# Nanobody changes against a Flavobacteriales HPt domain-containing protein

A leucine on one helix, reached by both CDR1 and CDR3 of the starting nanobody, marks this site on an HPt domain-containing protein from Flavobacteriales.

Target sequence: MDKHYDLTYLHQVFHGQEAKVRRIVALFVARAEVLDRQMMSCIRQSRLFDLHPVATTLSAGVRMLGLTSLESLVQDIERCSKERVDMHRLPALVSQLHGSLNAVCQSMSQDLARS

Starting nanobody: QVQLVESGGGLVQPGGSLRLSCAASGSSDGISIMGWYRQAPGKQRELVAHIIENVLAEYADSVKGRFTISRDNAKNTVYLQMNSLKPEDTAVYYCNEEAVDFNFATGRIVRLYNSWGQGTQVTVSS

Structure prediction before any mutation:
């Protein structure tokens, strides 16, 4: 099973507080589902400027959990929506993020259930 | 505004089972943490189990292996399956929903609201 995320940062910050780390991962999964729905709604309704704050929030979570496979994708969405450039790419980028984010969150949820 | 309606309590013999349910009505923003607390006469209310959305369930040590919390997000309903019941499980069981916001940049958790059900009696006696 390929590793989709990296908890090294959280373990360093929380020094063996496993219950706290587990809760943070759960909170990320829960929040990511909401952010994903918000982004898909923005695309459906052509509210492309509203993508910027959502992408910024997700980018912070991507960095916290070492989600390297999502980094450039979220950065592209953030850049396009903030700088108002290449906005025609946003529907495809958000669709690709939806698939990748769901896969990562499923992996996290499976790992939480095993501990 | 969220309203919580509990059901499923009752009288049962030791070793028996009960299933509690709690339906939440209304809509909420944020991350929903639903769960069950209990309070026996003369004791403080204590956590039994809670679940963060449908992602992570956590249990009090006294009920691990006997109780299972689950959630149907489509119905906004949480269930507590209680097996191998003991007299010490006798209490009023309260459904709770806490909604929180979580800031990824700071790690800060902010409570948006905290709602309680009216309670349902569970009695385990011969």
């Amino acid at each position: 099973m390929d590793k989709h995320y990296d908890l090294t940062y959280l373990h360093q910050v929380f020094h063996g507080q496993e219950a706290k780390v587990r809760r943070i991962v759960a909170l990320f999964v829960a929040r990511a589902e909401v952010l994903d729905r918000q982004m898909m709604s923005c695309i459906r309704q052509s509210r492309l400027f509203d993508l910027h704050p959502v992408a910024t929030t997700l980018s912070a979570g991507v960095r916290m959990l070492g989600l390297t496979s999502l980094e450039s994708l979220v950065q592209d969405i953030e850049r396009c929506s903030k700088e108002r450039v290449d906005m025609h790419r946003l529907p495809a980028l958000v669709s690709q993020l939806h698939g990748s984010l769901n896969a990562v969150c499923q992996s996290m949820s499976q790992d939480l259930a095993r501990s | 505004q969220v309203q919580l309606v509990e059901s499923g309590g009752g009288l049962v013999q030791p070793g028996g089972s009960l299933r509690l349910s709690c339906a939440a009505s209304g809509s909420s923003d944020g991350i929903s943490i639903m769960g069950w607390y209990r309070q026996a006469p003369g004791k403080q209310r204590e956590l039994v189990a809670h679940i963060i959305e449908n992602v992570l369930a956590e249990y009090a040590d006294s009920v691990k292996g006997r109780f299972t919390i689950s959630r149907d997000n489509a119905k906004n309903t949480v269930y507590l399956q209680m097996n191998s019941l003991k007299p010490e499980d006798t209490a009023v069981y309260y459904c709770n929903e806490e909604a929180v916001d979580f800031n990824f940049a700071t790690g800060r958790i902010v409570r948006l609201y905290n709602s309680w059900g009216q309670g349902t009696q569970v009695t385990v006696s011969s």

All structures and binding effects here are computed predictions rather than measurements. Numbering runs sequentially along each chain, not by an antibody scheme, and every changed residue belongs to the binder. The parent sequence is the best design so far.

## Trial 1: Tyrosine in place of Leu56

Our model estimates that tyrosine here in CDR2 diminishes binding. Leucine rests against the target's Arg22, Arg23 and Ala26. Tyrosine hydrogen-bonds to Arg22 and reaches target Leu112 but leaves Arg23, apparently a poor exchange.

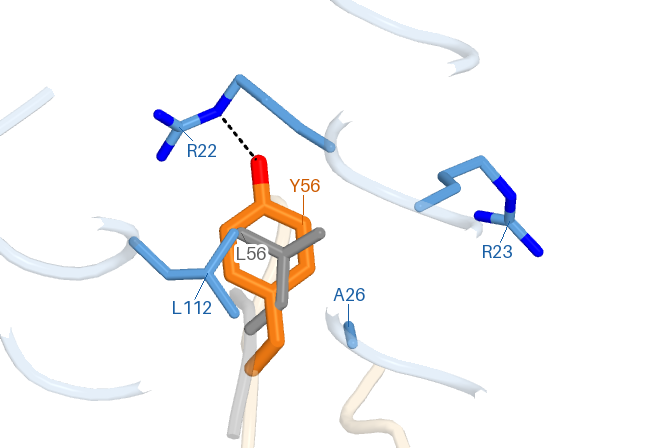
Tyrosine (orange) in place of Leu56 (gray), with target Arg22, Arg23, Ala26 and Leu112 in blue. These views use one predicted model apiece and draw its polar contacts as dashes; some don't hold up in repeat predictions, and the text doesn't count them.

## Trial 2: Leucine in place of Glu53

Given leucine at this CDR2 position, the model expects greatly diminished binding. Glutamate lies against target Ala30, whereas the variant cannot be placed reliably. The position may need a polar group despite its nonpolar neighbor.

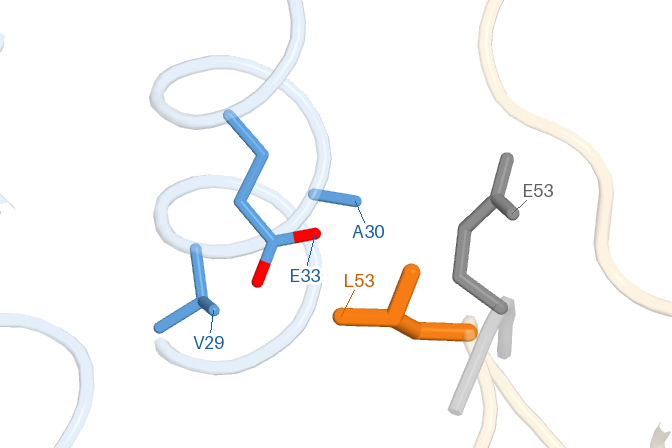
Leucine in place of Glu53, with target Val29, Ala30 and Glu33.

## Trial 3: Asparagine in place of Ile31, glycine in place of Glu58

This variant's predicted binding is far weaker than the parent sequence's. The changes remove a hydrophobic CDR1 side chain from target Leu27 and Ala30, along with CDR2's salt bridge to target Arg23. No dependable pose emerges, and either loss could be responsible.

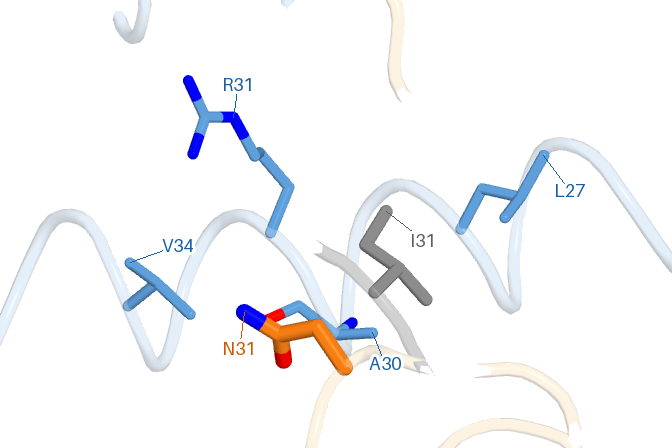
Asparagine in place of Ile31, overlaid on the parent's pose, with target Leu27 and Ala30.

## Trial 4: Glutamate in place of Leu56, aspartate in place of Glu58

The prediction classes this pair as strongly affinity-reducing. Acids might seem suited to the target's Arg22 and Arg23, yet the model finds no convincing arrangement. Leucine's nonpolar surface may be missed, or aspartate may be too short for the salt bridge.

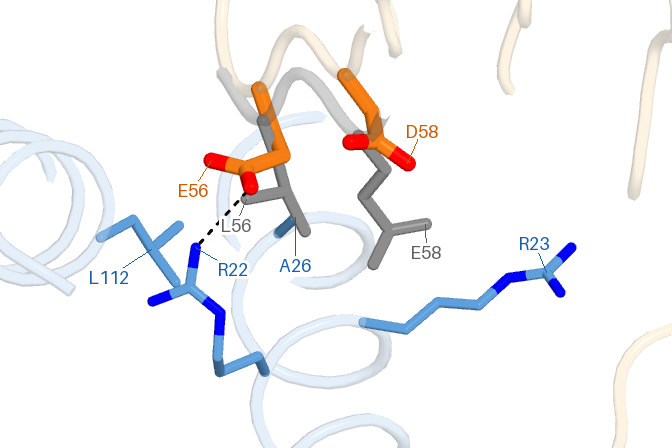
Glutamate and aspartate in place of Leu56 and Glu58, with target Arg22 and Arg23.

## Trial 5: Asparagine in place of Val55

With this asparagine in CDR2, the target is predicted to be engaged less well than by the parent sequence. Valine covers target Ala26 and Val29. Asparagine keeps only Ala26, probably because an amide suits this nonpolar patch poorly.

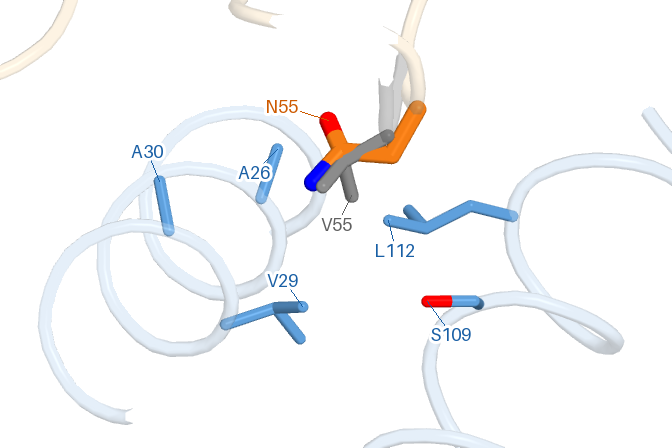
Asparagine in place of Val55, with target Ala26 and Val29.

## Trial 6: Methionine in place of Phe104

Predicted affinity for the methionine variant goes up, and it becomes the parent sequence. This CDR3 residue retains the ring's contacts with target Phe28, Arg31, Leu35, Thr57 and Gly61, giving up Ala60, while binder Phe102 gains target Phe28. A flexible, unbranched chain may settle between the helices more easily.

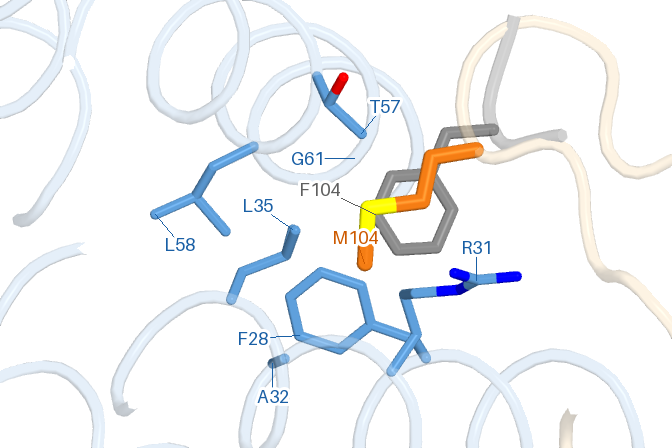
Methionine in place of Phe104, with target Phe28, Arg31, Leu35, Thr57 and Gly61.

## Trial 7: Tryptophans in place of Ile31 and Ile52

Our model estimates that the two tryptophans sharply diminish binding. The isoleucines sit along target Ala26, Leu27 and Ala30. The variant binds in another orientation, with Trp31 extending to target Gly61 and Met64 and Trp52 over Leu27 and Ala30, suggesting that the original fit cannot house both rings.

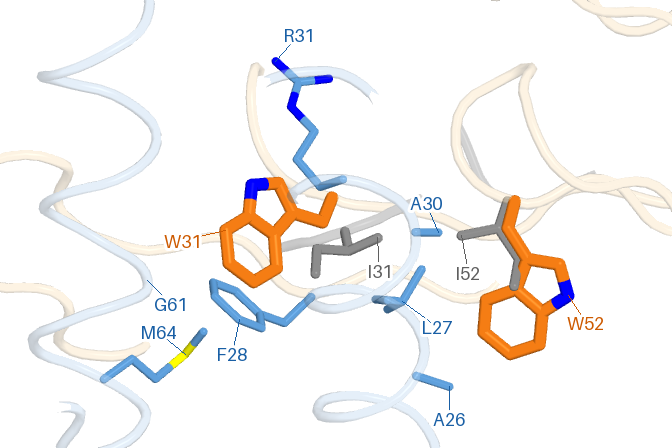
Tryptophans in place of Ile31 and Ile52, the parent overlaid on the new pose, with target Leu27, Ala30 and Met64.

## Trial 8: Proline in place of Val55

Given proline here, the model expects much poorer binding. Valine's fit against target Ala26 and Val29 gives way to an uncertain placement. Proline restricts the backbone and lacks an amide hydrogen, so it may distort CDR2.

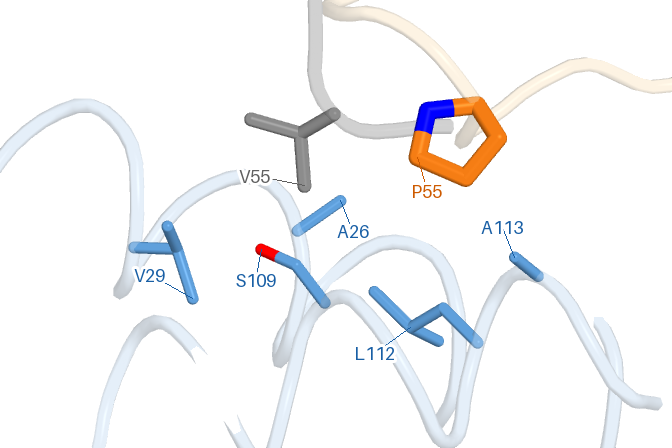
Proline in place of Val55, overlaid on the parent's pose, with target Ala26 and Val29.

## Trial 9: Proline in place of Asp101

This CDR3 variant's computed binding is far weaker than the parent sequence's. Aspartate forms a salt bridge with target Arg31, which proline cannot make. Without a trustworthy pose, lost charge and altered loop shape are both plausible causes.

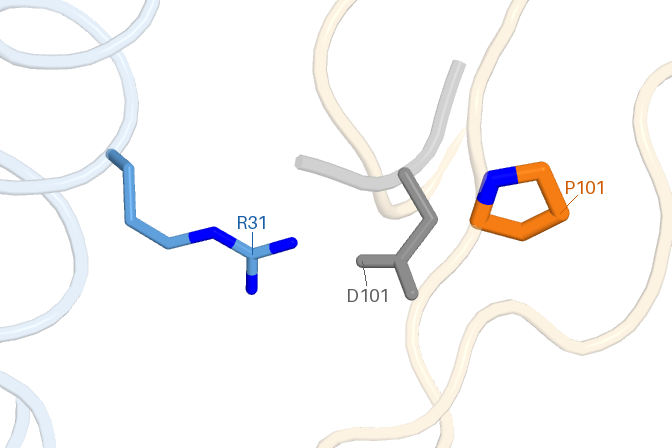
Proline in place of Asp101, overlaid on the parent's pose, with target Arg31.

## Trial 10: Serine in place of Leu56, valine in place of Met104

The model labels these changes strongly affinity-reducing. Serine loses the target's Arg22 and Leu112 and only grazes Ala26. Valine keeps target Phe28, Arg31 and Thr57 but loses Leu35 and Gly61. Both shorter side chains probably leave space unfilled, though their effects cannot be separated.

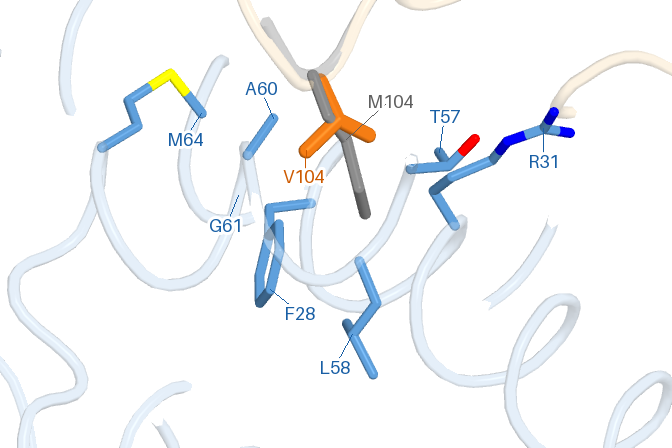
Valine in place of Met104, with target Phe28, Arg31, Thr57 and Gly61.

## Trial 11: Tryptophan in place of Phe102

With this tryptophan in CDR3, modelled engagement is far worse than with the parent sequence. Either ring meets target Ile24, Leu27, Phe28 and Met64, so these contacts do not explain the drop. Binder Ile109 loses target Leu27, which may reflect crowding.

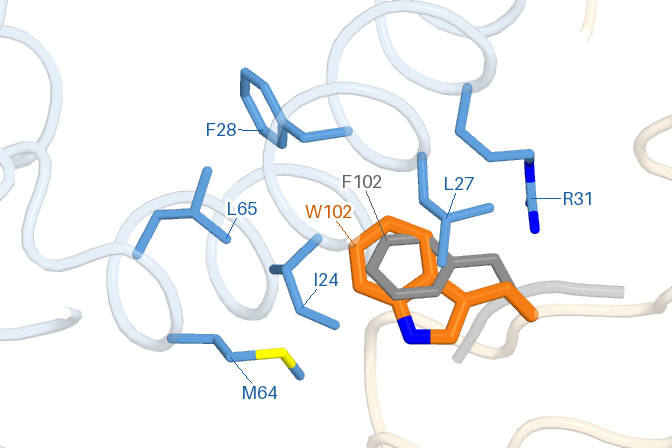
Tryptophan in place of Phe102, with target Ile24, Leu27, Phe28 and Met64.

## Trial 12: Tyrosines in place of Ile52 and Phe102

Predicted affinity for the double tyrosine variant falls steeply. Tyr52 adds target Leu27, but Tyr102 abandons the target's Ile24, Leu27, Phe28 and Met64 for Ala60, and binder Val55 loses target Val29. The cost of burying a hydroxyl in that hydrophobic patch is one possible cause.

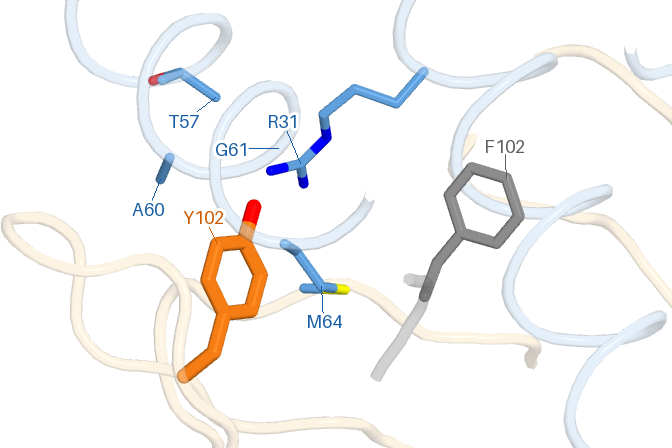
Tyrosine in place of Phe102, the parent overlaid on the new pose, with target Ala60 and Met64.

## Trial 13: Isoleucine in place of Phe102, aspartate in place of Ala105

Our model estimates that this pair leaves binding about the same, and the parent sequence stays. Isoleucine keeps target Ile24 and Leu27 but loses Phe28 and Met64. Aspartate forms a salt bridge with target Arg63, whereas alanine only brushes Ala60. Gains and losses may cancel.

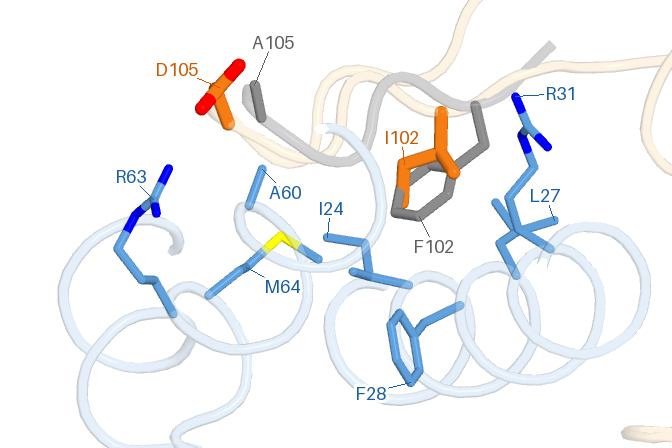
Isoleucine and aspartate in place of Phe102 and Ala105, with target Ile24, Leu27 and Arg63.

## Trial 14: Tyrosine in place of Glu53, phenylalanine in place of Gly107

Given these two rings, the model expects improved binding, and both are carried forward. Tyrosine keeps target Ala30 and adds Glu33, which glutamate might repel. In CDR3, glycine scarcely reaches target Ile24 and Met64, while phenylalanine nestles against both, plus Tyr9, Leu10 and Phe14. Either change could supply the gain.

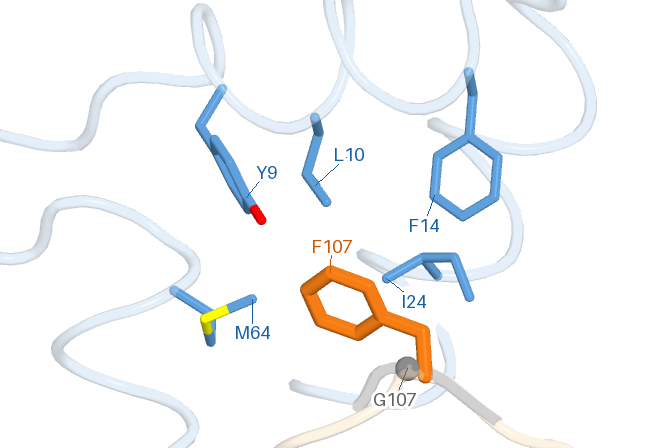
Phenylalanine in place of Gly107, with target Tyr9, Leu10, Phe14, Ile24 and Met64.

## Trial 15: Phenylalanine in place of Ile31, leucine in place of Met104

This variant's predicted binding is weaker than the parent sequence's. Phenylalanine trades target Leu27 for Arg31 and Val34. Methionine in the current parent reaches target Ala32 and Leu58, which leucine exchanges for Thr57. A branched chain may enter less deeply, but neither change is tested alone.

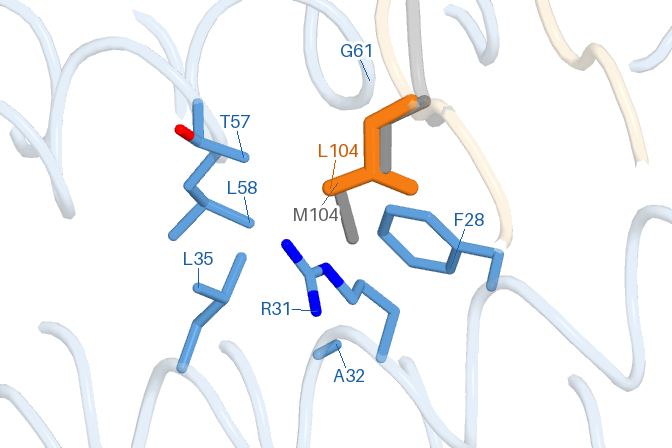
Leucine in place of Met104, with target Phe28, Ala32, Thr57 and Leu58.

## Trial 16: Phenylalanine in place of Ile31, leucine in place of Val100

The prediction marks this pair as affinity-reducing. Phenylalanine keeps target Leu27 and Ala30 and adds Arg31, while leucine, like valine, only skims the target from CDR3. The contacts offer no clear explanation.

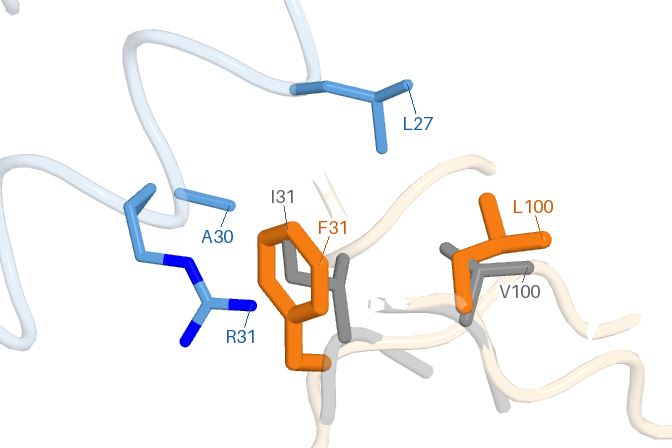
Phenylalanine and leucine in place of Ile31 and Val100, with target Leu27, Ala30 and Arg31.

## Trial 17: Leucine in place of Tyr53

With leucine here, the target is predicted to be engaged far worse than by the parent sequence. Leucine keeps target Ala30 but loses Glu33, and binder Ile52 and Leu56 both slip off target Arg23. As in trial 2, a polar tip appears to matter, perhaps for seating CDR2.

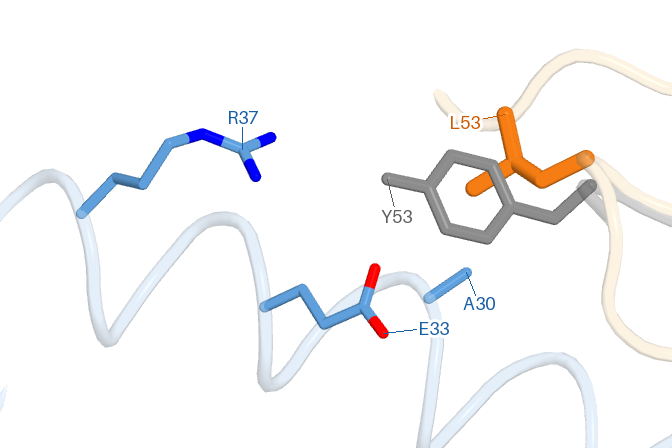
Leucine in place of Tyr53, with target Ala30, Glu33 and Arg37.

## Trial 18: Leucine in place of Phe102, tryptophan in place of Ala105

Predicted affinity for this variant goes up, and both changes are kept. Leucine preserves the contacts with target Ile24, Leu27 and Phe28. Where alanine makes only glancing contact, tryptophan spreads over target Thr56, Thr57 and Ala60. The added coverage may help, although leucine could also contribute.

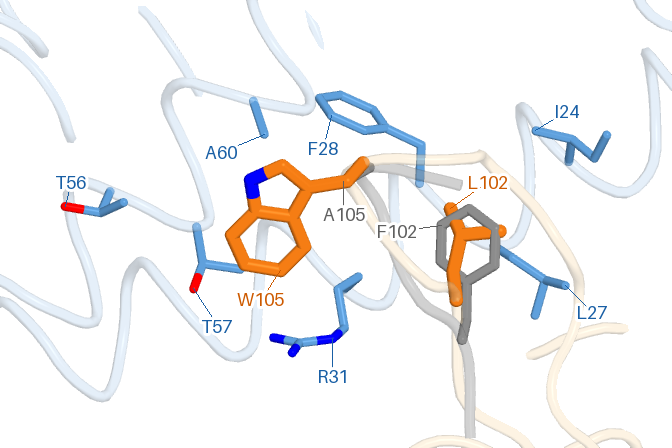
Leucine and tryptophan in place of Phe102 and Ala105, with target Leu27, Phe28, Thr56 and Ala60.

## The resulting design

The best design comes from trial 18 and carries Tyr53, Leu102, Met104, Trp105 and Phe107. Its predicted binding is far better than the starting nanobody's, and its interface is modelled with confidence.

Final sequence: QVQLVESGGGLVQPGGSLRLSCAASGSSDGISIMGWYRQAPGKQRELVAHIIYNVLAEYADSVKGRFTISRDNAKNTVYLQMNSLKPEDTAVYYCNEEAVDLNMWTFRIVRLYNSWGQGTQVTVSS

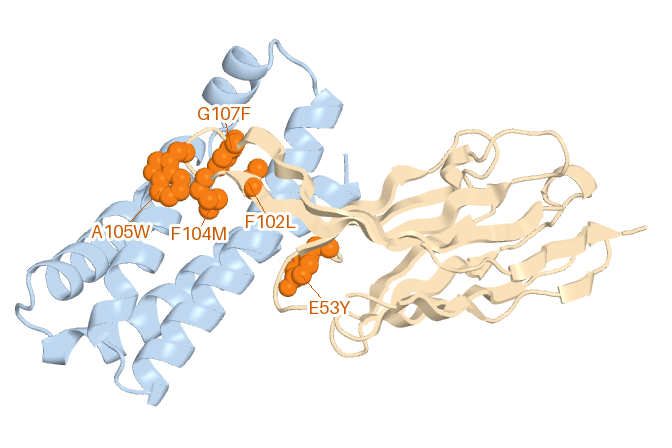
The whole complex, target pale blue and binder pale orange, with side chains that differ from the start as orange spheres.

## What this target wants from a binder

The predictions favor a hydrophobic CDR3 spanning the target's helices. At binder position 104, flexible methionine does better than phenylalanine beside target Phe28 and Gly61. Position 102 suits leucine or phenylalanine against target Ile24, Leu27 and Phe28. Aromatic residues at 105 and 107 extend coverage toward target Thr56 and Leu10 respectively, though each arrives alongside another change.

Along the helix bearing target Leu27, the predictions favor medium-sized aliphatic residues at binder positions 31, 52, 55 and 56, and a polar tip at 53, where tyrosine hydrogen-bonds to target Glu33. Binder Glu58 and Asp101 supply salt bridges to target Arg23 and Arg31.

They disfavor proline at 55 or 101, leucine at 53, asparagine at 55, tyrosine at 56 and tryptophan at 102. Variants with rings at 31 or 52, or with serine or glutamate at 56, also fare worse, although that evidence comes only from paired changes.